# Nanobody replacements against BlaI

The target was the transcriptional regulator BlaI from Actinomycetes: MTARKTTSRASRRTAARQTRPLPGLGELEAAIMDVVWRTDDAVRVRDVLDELEPLRKPAYTTVMTVMDNLYRKGWLSRELDGRAYSYQATRDRIQAATDALRELLADSGDPAAALLHFARSATTAESRALTRGLKERGRRR

The starting nanobody, numbered sequentially along its chain, was: QVQLVESGGGLVQAEGSLRLSCLVSGDIFDYYMMGWYRQAPGKQREFVARISSDGSTRYADSVRGRFTISKDNSKKTLYLQMGSLQPEDTAVYYCRLRQQDGYWGQGTQVTVSS

Folding the sequences together gives this model.
């Protein structure tokens, strides 16, 4: 089973890190957003409830309340479809992570210094991503 | 103030092609998920295509294989390349940002004659 040896303990830890809640989301909120981000179309509360982990499945009304709060916080948009709302994410996970990053920079007291310090210590992968992103802006501001 | 300006609609023969554009003013381009919707006369507005921040795309079944959504970050523009157009594609096409309140552009008319 040589192919399975590449799924070592380090690989499993990396995969688990990909599921951590974004800043600003509680545990249930993050679980709900993960369901919404996996789903290609708008979802109703029942659809989300059916996708949540069975051993820790909350009541329907709890999921409904949390989804309504996520709407009020700008994580979801919604439309009335018959007698119930259908919800969809306003941003994908990367867009939401970018917003959280901007808030951290704003809260740092010196965003320019924080960015400079980050850039000086950036990994090769981070440097390539930054360079590509800046090139795609197309011009100086 | 966010403004979405659609363009590129018009009259085209069946099997023809059009490219729609949506210029996004303001500093929110690619901050929210973006997509195209359409509304034919007497029908509900329906989903056409969506593009995610990583460039992955989603299409309604009725247009898959014929339409291509794309974006140009430097021009702050969302595109819809429409090919193999049929009379049932006749509609007003809308660009949308998926904000909490959901803002729509004015739309651009596409008319496909048989």
């Amino acid at each position: 089973m040589t192919a399975r040896k590449t799924t070592s303990r380090a690989s499993r830890r990396t995969a688990a890190r990909q599921t951590r809640p974004l800043p600003g989301l509680g545990e249930l909120e993050a679980a709900i957003m993960d369901v919404v981000w996996r789903t290609d179309d708008a979802v109703r509360v029942r659809d989300v409830l059916d996708e949540l982990e069975p051993l820790r499945k909350p009541a329907y009304t709890t999921v409904m309340t949390v989804m309504d709060n996520l709407y009020r916080k700008g994580w979801l948009s919604r439309e009335l479809d018959g007698r119930a709302y259908s919800y969809q994410a306003t941003r994908d996970r990367i867009q939401a992570a970018t917003d959280a990053l901007r808030e951290l920079l704003a809260d740092s007291g010196d965003p320019a210094a924080a960015l400079l310090h980050f850039a000086r210590s950036a990994t090769t992968a981070e440097s390539r991503a930054l360079t590509r992103g800046l090139k795609e802006r197309g011009r100086r501001r | 103030q966010v403004q979405l300006v659609e363009s590129g609609g018009g009259l085209v023969q069946a099997e023809g092609s059009l490219r729609l554009s949506c210029l996004v003013s303001g500093d929110i381009f690619d901050y929210y998920m973006m997509g195209w919707y359409r509304q034919a006369p007497g029908k509900q507005r329906e989903f056409v295509a969506r593009i995610s921040s990583d460039g992955s795309t989603r299409y309604a079944d009725s247009v898959r294989g014929r339409f291509t959504i794309s974006k140009d970050n430097s021009k702050k523009t969302l595109y819809l390349q429409m090919g193999s157009l049929q009379p049932e594609d006749t509609a007003v096409y809308y660009c949308r940002l998926r904000q909490q309140d959901g803002y729509w552009g004015q739309g651009t008319q596409v008319t496909v004659s048989s």

All structures and binding effects described here were predicted by computation, and none was measured.

## CDR1 and the target's T90–R91 loop

The first trial, Y32->H, changed a CDR1 tyrosine that rested against the target's T90 and R91. The modelled interface deteriorated sharply. No reliable pose emerged, perhaps because the smaller, more polar ring covered that loop poorly.

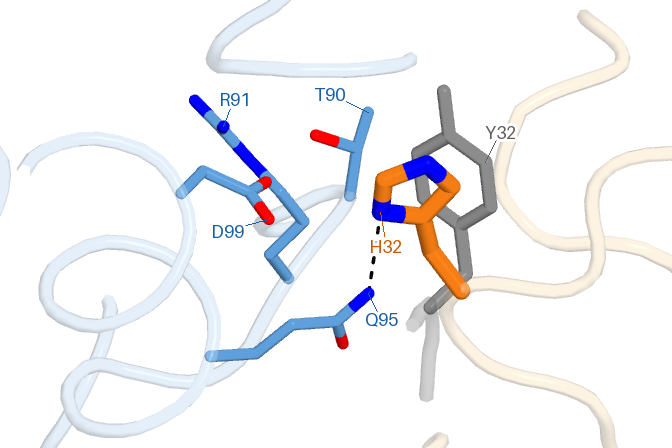
Y32->H near target T90, R91, Q95 and D99, with the old side chain gray, the new one orange and target residues blue. In every panel, a dashed line is a polar contact in that particular model; a bond that most other predictions lack is treated as absent in the text.

Y32->T put a short, branched side chain in place of the same ring. Again the modelled interface deteriorated greatly, and the binder could not be placed with confidence. Threonine offered a hydroxyl but presumably lacked tyrosine's reach and flat surface.

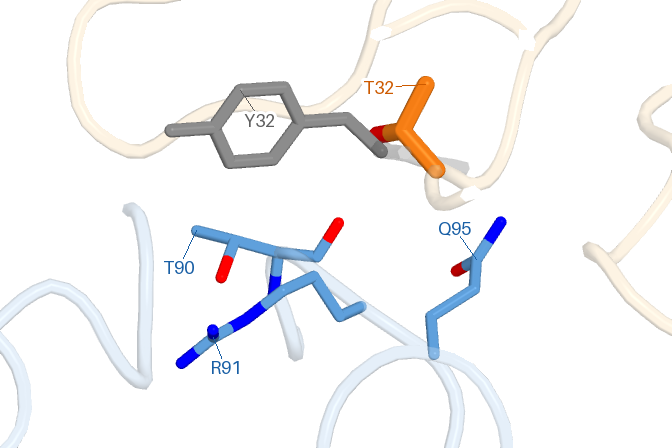
Y32->T, overlaid on the earlier design's pose, near target T90, R91 and Q95.

Y32->N/R50->A/D54->E/R98->K spanned all three CDRs. Besides Y32, it replaced R98, which lay against target Q88 and hydrogen-bonded to it and to A89's backbone. In CDR2, R50 had only grazed target D40 and D41, and D54 target D92. A large deterioration of the modelled interface followed, with no dependable pose. Losing the tyrosine might have sufficed, but the replacements could not be judged separately.

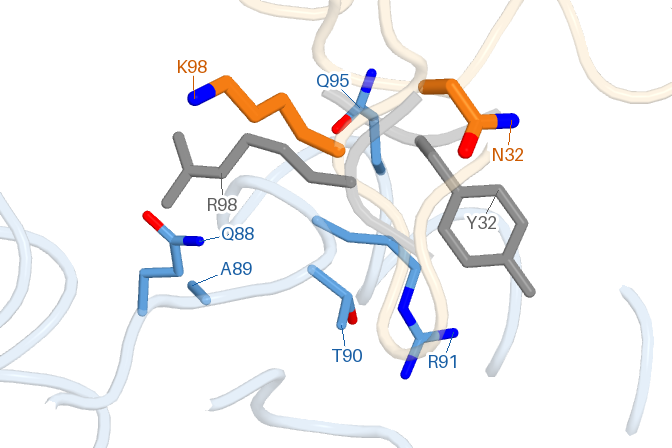
R98->K and Y32->N, overlaid on the earlier design's pose, near target Q88, A89, T90 and R91.

## CDR3 and the target's Y71–E79 stretch

Q100->Y replaced a CDR3 glutamine that leaned on target Y71 and hydrogen-bonded to its backbone. The modelled interface deteriorated markedly. The pose became uncertain; a bulky ring may have fitted badly beside the target's helix.

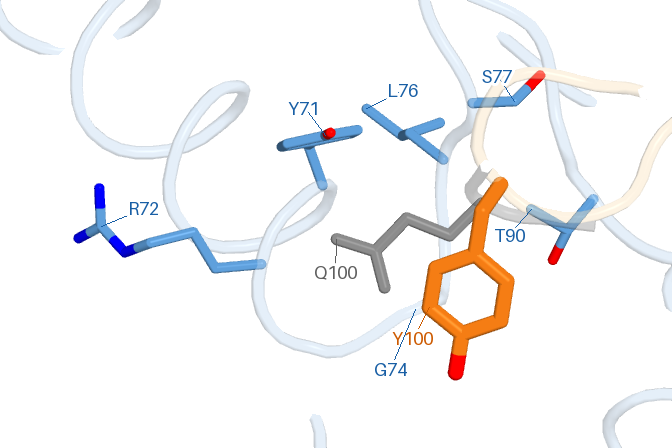
Q100->Y near target Y71, G74, S77 and T90.

R50->V/S53->A/R96->Y/R98->Y altered R50 and R98 again, along with S53, hydrogen-bonded to target D92, and R96, salt-bridged to target E79. This greatly deteriorated the modelled interface, leaving no trustworthy pose. Removing three positive charges and a hydroxyl plausibly suited these acidic partners poorly, though no replacement was isolated.

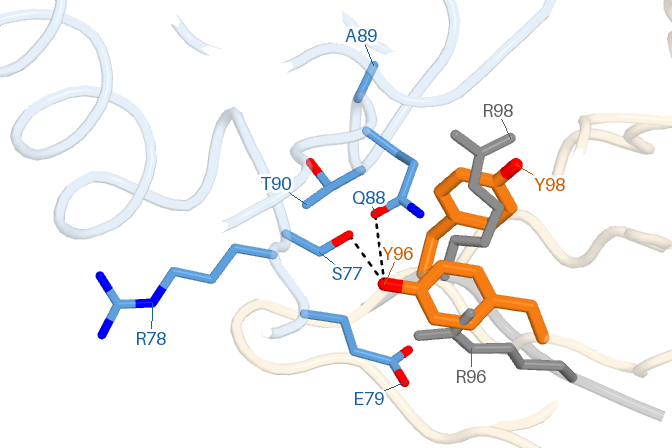
R98->Y and R96->Y near target S77, E79, Q88 and A89.

Q100->V exchanged the glutamine at target Y71 for a compact hydrophobic residue. The modelled interface deteriorated severely, and no convincing pose was found. Valine could not reproduce the amide's hydrogen bonding and apparently offered nothing in return.

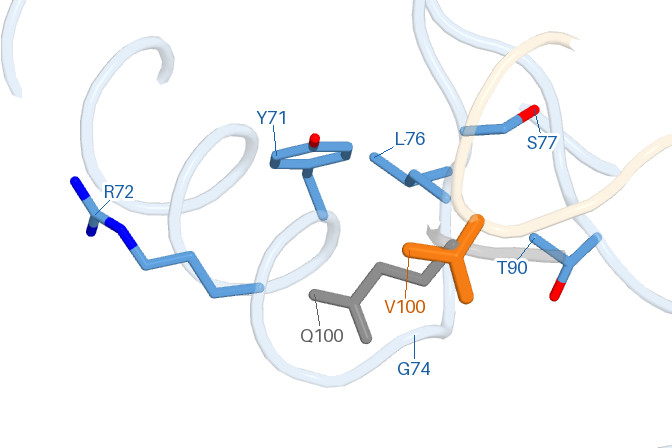
Q100->V near target Y71, G74, S77 and T90.

R96->Y, now alone, removed the arginine paired with target E79. The deterioration in the modelled interface was large, and the binder's placement was unresolved. A neutral tyrosine could not supply a salt bridge, which suggested that the charge helped anchor CDR3.

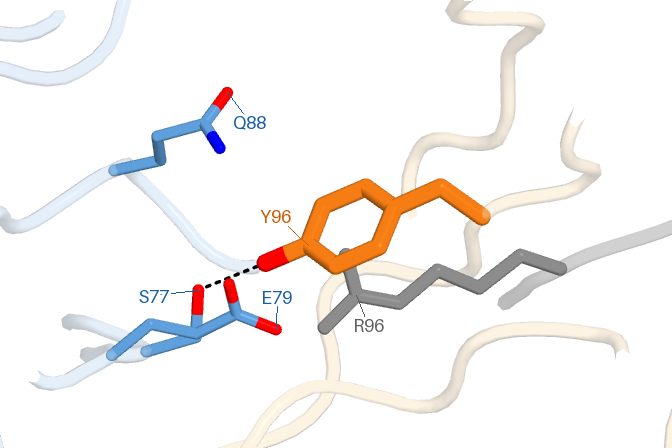
R96->Y near target S77, E79 and Q88.

Q100->P substituted proline for the glutamine that bonded to the backbone of target Y71. The modelled interface improved, and this variant became the incumbent. Proline nestled against target G74 and T90. Elsewhere, binder M33 gained a backbone hydrogen bond to target Q95, and binder S74 a backbone pairing with target E136, while binder Y31 stopped packing against target R91. Given the valine result, proline's ring shape or its restraint of the loop seemed a likelier cause than hydrophobicity alone.

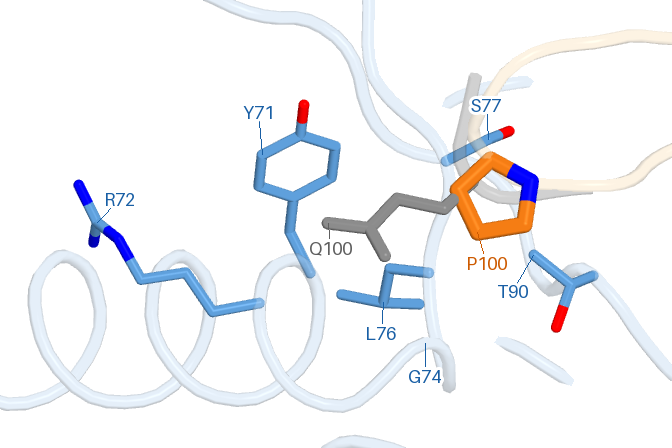
Q100->P near target Y71, G74, S77 and T90.

## Contacts around the target's S77 and D92

M33->I/D54->S/Q99->S/G102->S was built on the proline variant. In CDR1, M33 paired backbones with target T90, packed against R91 and D92, and bonded through its backbone to Q95. Binder Q99 merely brushed target S77 and T90, while D54 and G102 had no lasting contact. The modelled interface improved greatly, and all four replacements entered the incumbent.

I33 kept the backbone pairing and packed against target T90 and R91. S54 hydrogen-bonded to target D92 and touched I94, S99's backbone bonded to target S77, and S102 bonded to target S77 and E79. Binder S52 also engaged target D92. On the target's R91, binder Y31 regained its packing as Y32 lost its own, and binder D30 released target Q95. Small hydroxyls probably suited the acidic partners, and removing D54 may have eased repulsion from target D92, but credit belonged to the set.

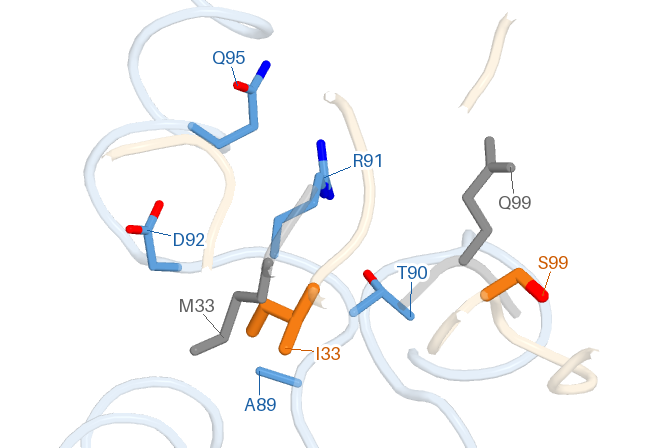
M33->I and Q99->S, with target A89, T90, R91, D92 and Q95.

S102->D placed an acid where serine had bonded to target S77 and E79. The modelled interface deteriorated steeply. D102 made only glancing contact with target R78, and binder R96 and S99 lost their bonds to target S77, as did R98 with A89's backbone. New salt bridges, from binder D30 to target R140 and binder R45 to target E79, did not compensate, nor did Y32's return to target R91. Repulsion from E79 probably unsettled CDR3.

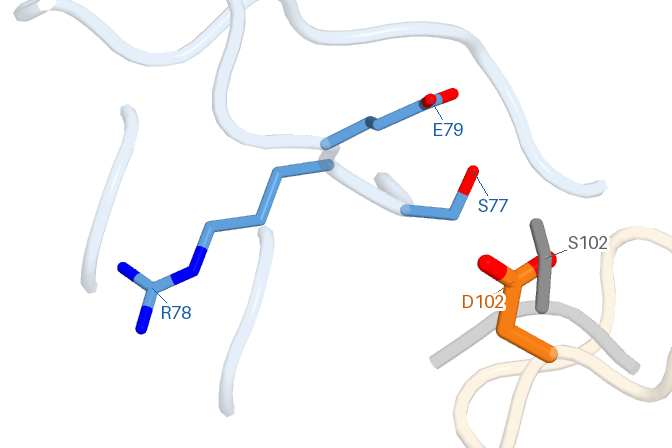
S102->D near target S77, R78 and E79.

Y32->T/R96->K/S99->D/S102->T changed the tyrosine on target T90 and three CDR3 residues bonded to target S77. Of these, R96 also held target Q88 and E79, and S102 shared E79. The modelled interface underwent a large deterioration, with no credible pose. Lysine kept the charge and threonine the hydroxyl at 102, but their merits were obscured by the added acid and by Y32->T, already costly alone.

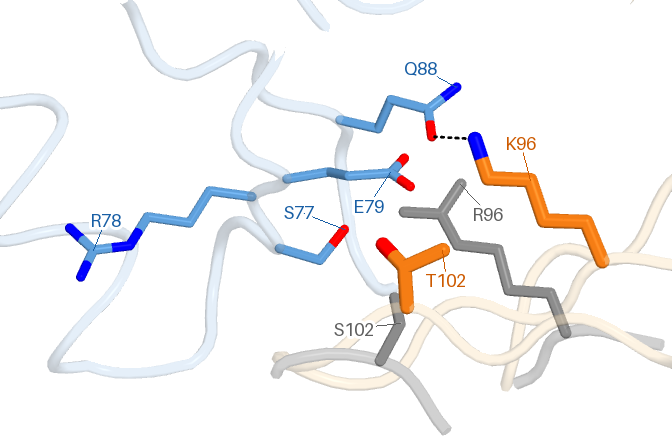
R96->K and S102->T near target S77, R78, E79 and Q88.

S99->E changed a residue whose backbone bonded to target S77. The modelled interface deteriorated, although less drastically. That bond survived, so the contacts did not explain the result.

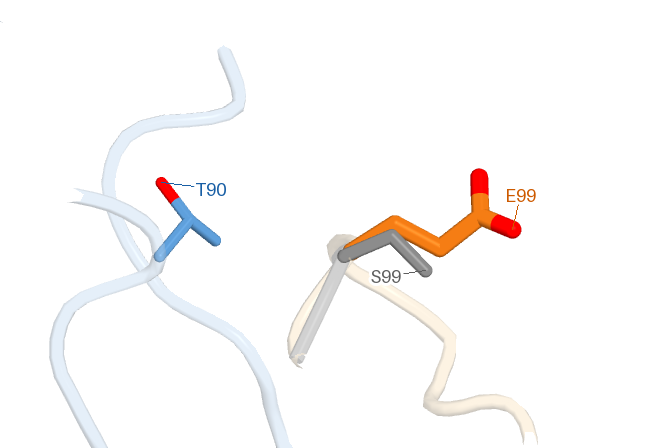
S99->E near target T90.

## The CDRs along the target's loops and strands

R50->Y/S52->H/R58->K/P100->Y replaced both CDR2 arginines that now formed salt bridges with target D40, and the serine bonded to target D92. It also removed P100, which by then packed against target Y71, G74 and T90 and bonded through its backbone to S77 and R78. The modelled interface deteriorated heavily, and the pose was indeterminate. Tyrosine at 100 had already fared badly alone, so the CDR2 replacements could not be blamed individually.

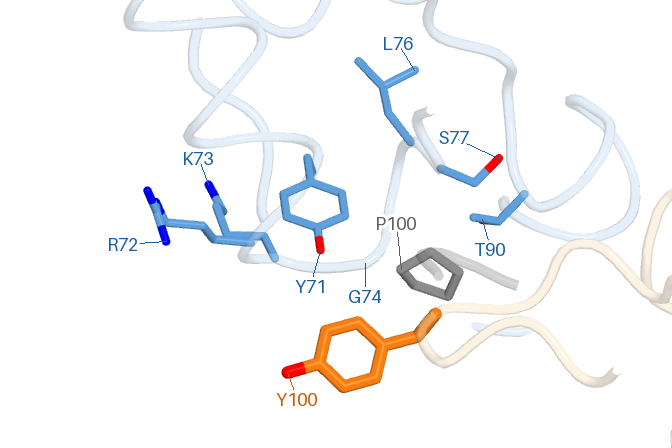
P100->Y near target Y71, G74, S77 and T90.

I33->S shortened the residue that packed against target T90 and R91 and paired backbones with T90. A large deterioration of the modelled interface resulted. The backbone bond persisted while the packing vanished, implying that this position needed nonpolar bulk, which methionine and isoleucine had both provided.

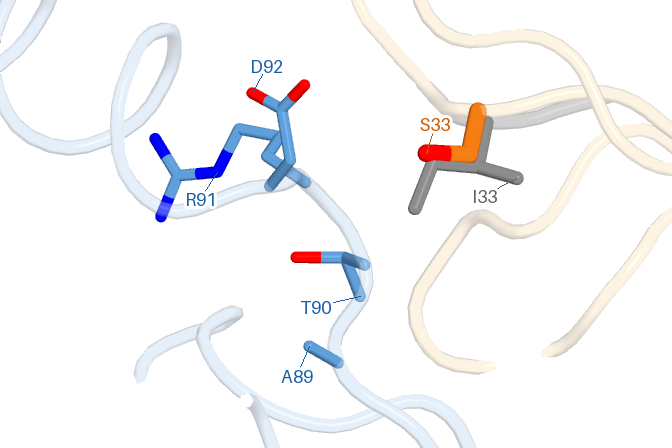
I33->S near target A89, T90, R91 and D92.

R96->Y was tried on the incumbent, where the arginine bonded to target S77 and Q88 and formed its salt bridge with E79. The modelled interface deteriorated, less severely than with the same replacement in the starting design. Y96 found no stable partner, and binder S99, P100 and S102 all lost their bonds to target S77. The arginine thus appeared to organize its neighbours too.

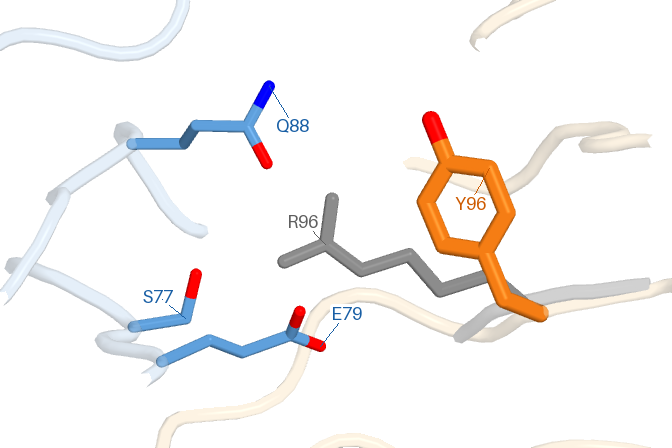
R96->Y near target S77, E79 and Q88.

I33->A/S54->D/R58->K/P100->Q trimmed the isoleucine on target T90 and R91 and replaced the arginine at target D40. It also restored the starting residues in place of S54, at target D92 and I94, and P100, at target Y71, G74 and T90. The modelled interface deteriorated sharply, with no pose that could be trusted. Lost packing, an acid near D92 and a looser CDR3 could each have contributed.

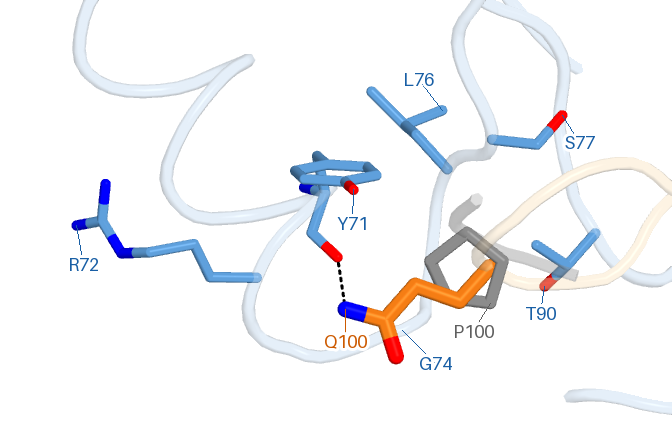
P100->Q near target Y71, G74, S77 and T90.

## What the predictions favor against BlaI

The best design carried M33->I/D54->S/Q99->S/Q100->P/G102->S, and its confidently modelled interface was greatly improved over the start: QVQLVESGGGLVQAEGSLRLSCLVSGDIFDYYIMGWYRQAPGKQREFVARISSSGSTRYADSVRGRFTISKDNSKKTLYLQMGSLQPEDTAVYYCRLRSPDSYWGQGTQVTVSS

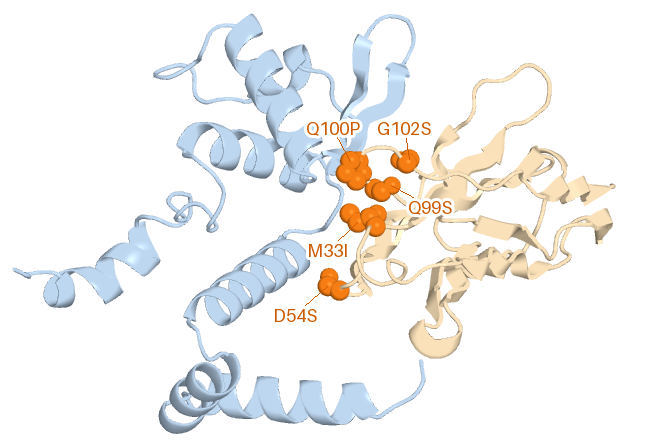
The whole final complex, with the target pale blue, the binder pale orange and side chains differing from the start as orange spheres.

In CDR1, the predictions favored tyrosine at 32 and a sizeable nonpolar residue at 33, both against the target's T90 loop. Binder Y31, never varied, engaged target R91, Q95 and D99.

In CDR2, the favored design set arginines at 50 and 58 against target D40, and serines at 52, 53 and 54 against target D92 and Q95. These positions changed only in combinations, so their individual requirements remained uncertain.

In CDR3, the predictions favored arginine at 96 for target E79, proline at 100 against target Y71, G74 and T90, and serines at 99 and 102 along the target's S77 strand. Binder R98, never varied alone, held target Q88 and A89, while D101 engaged target Y71 and framework W104 engaged target E79.

The predictions disfavored histidine or threonine at binder position 32, serine at 33, tyrosine at 96, tyrosine or valine at 100, glutamate at 99 and, especially near the target's E79, aspartate at 102.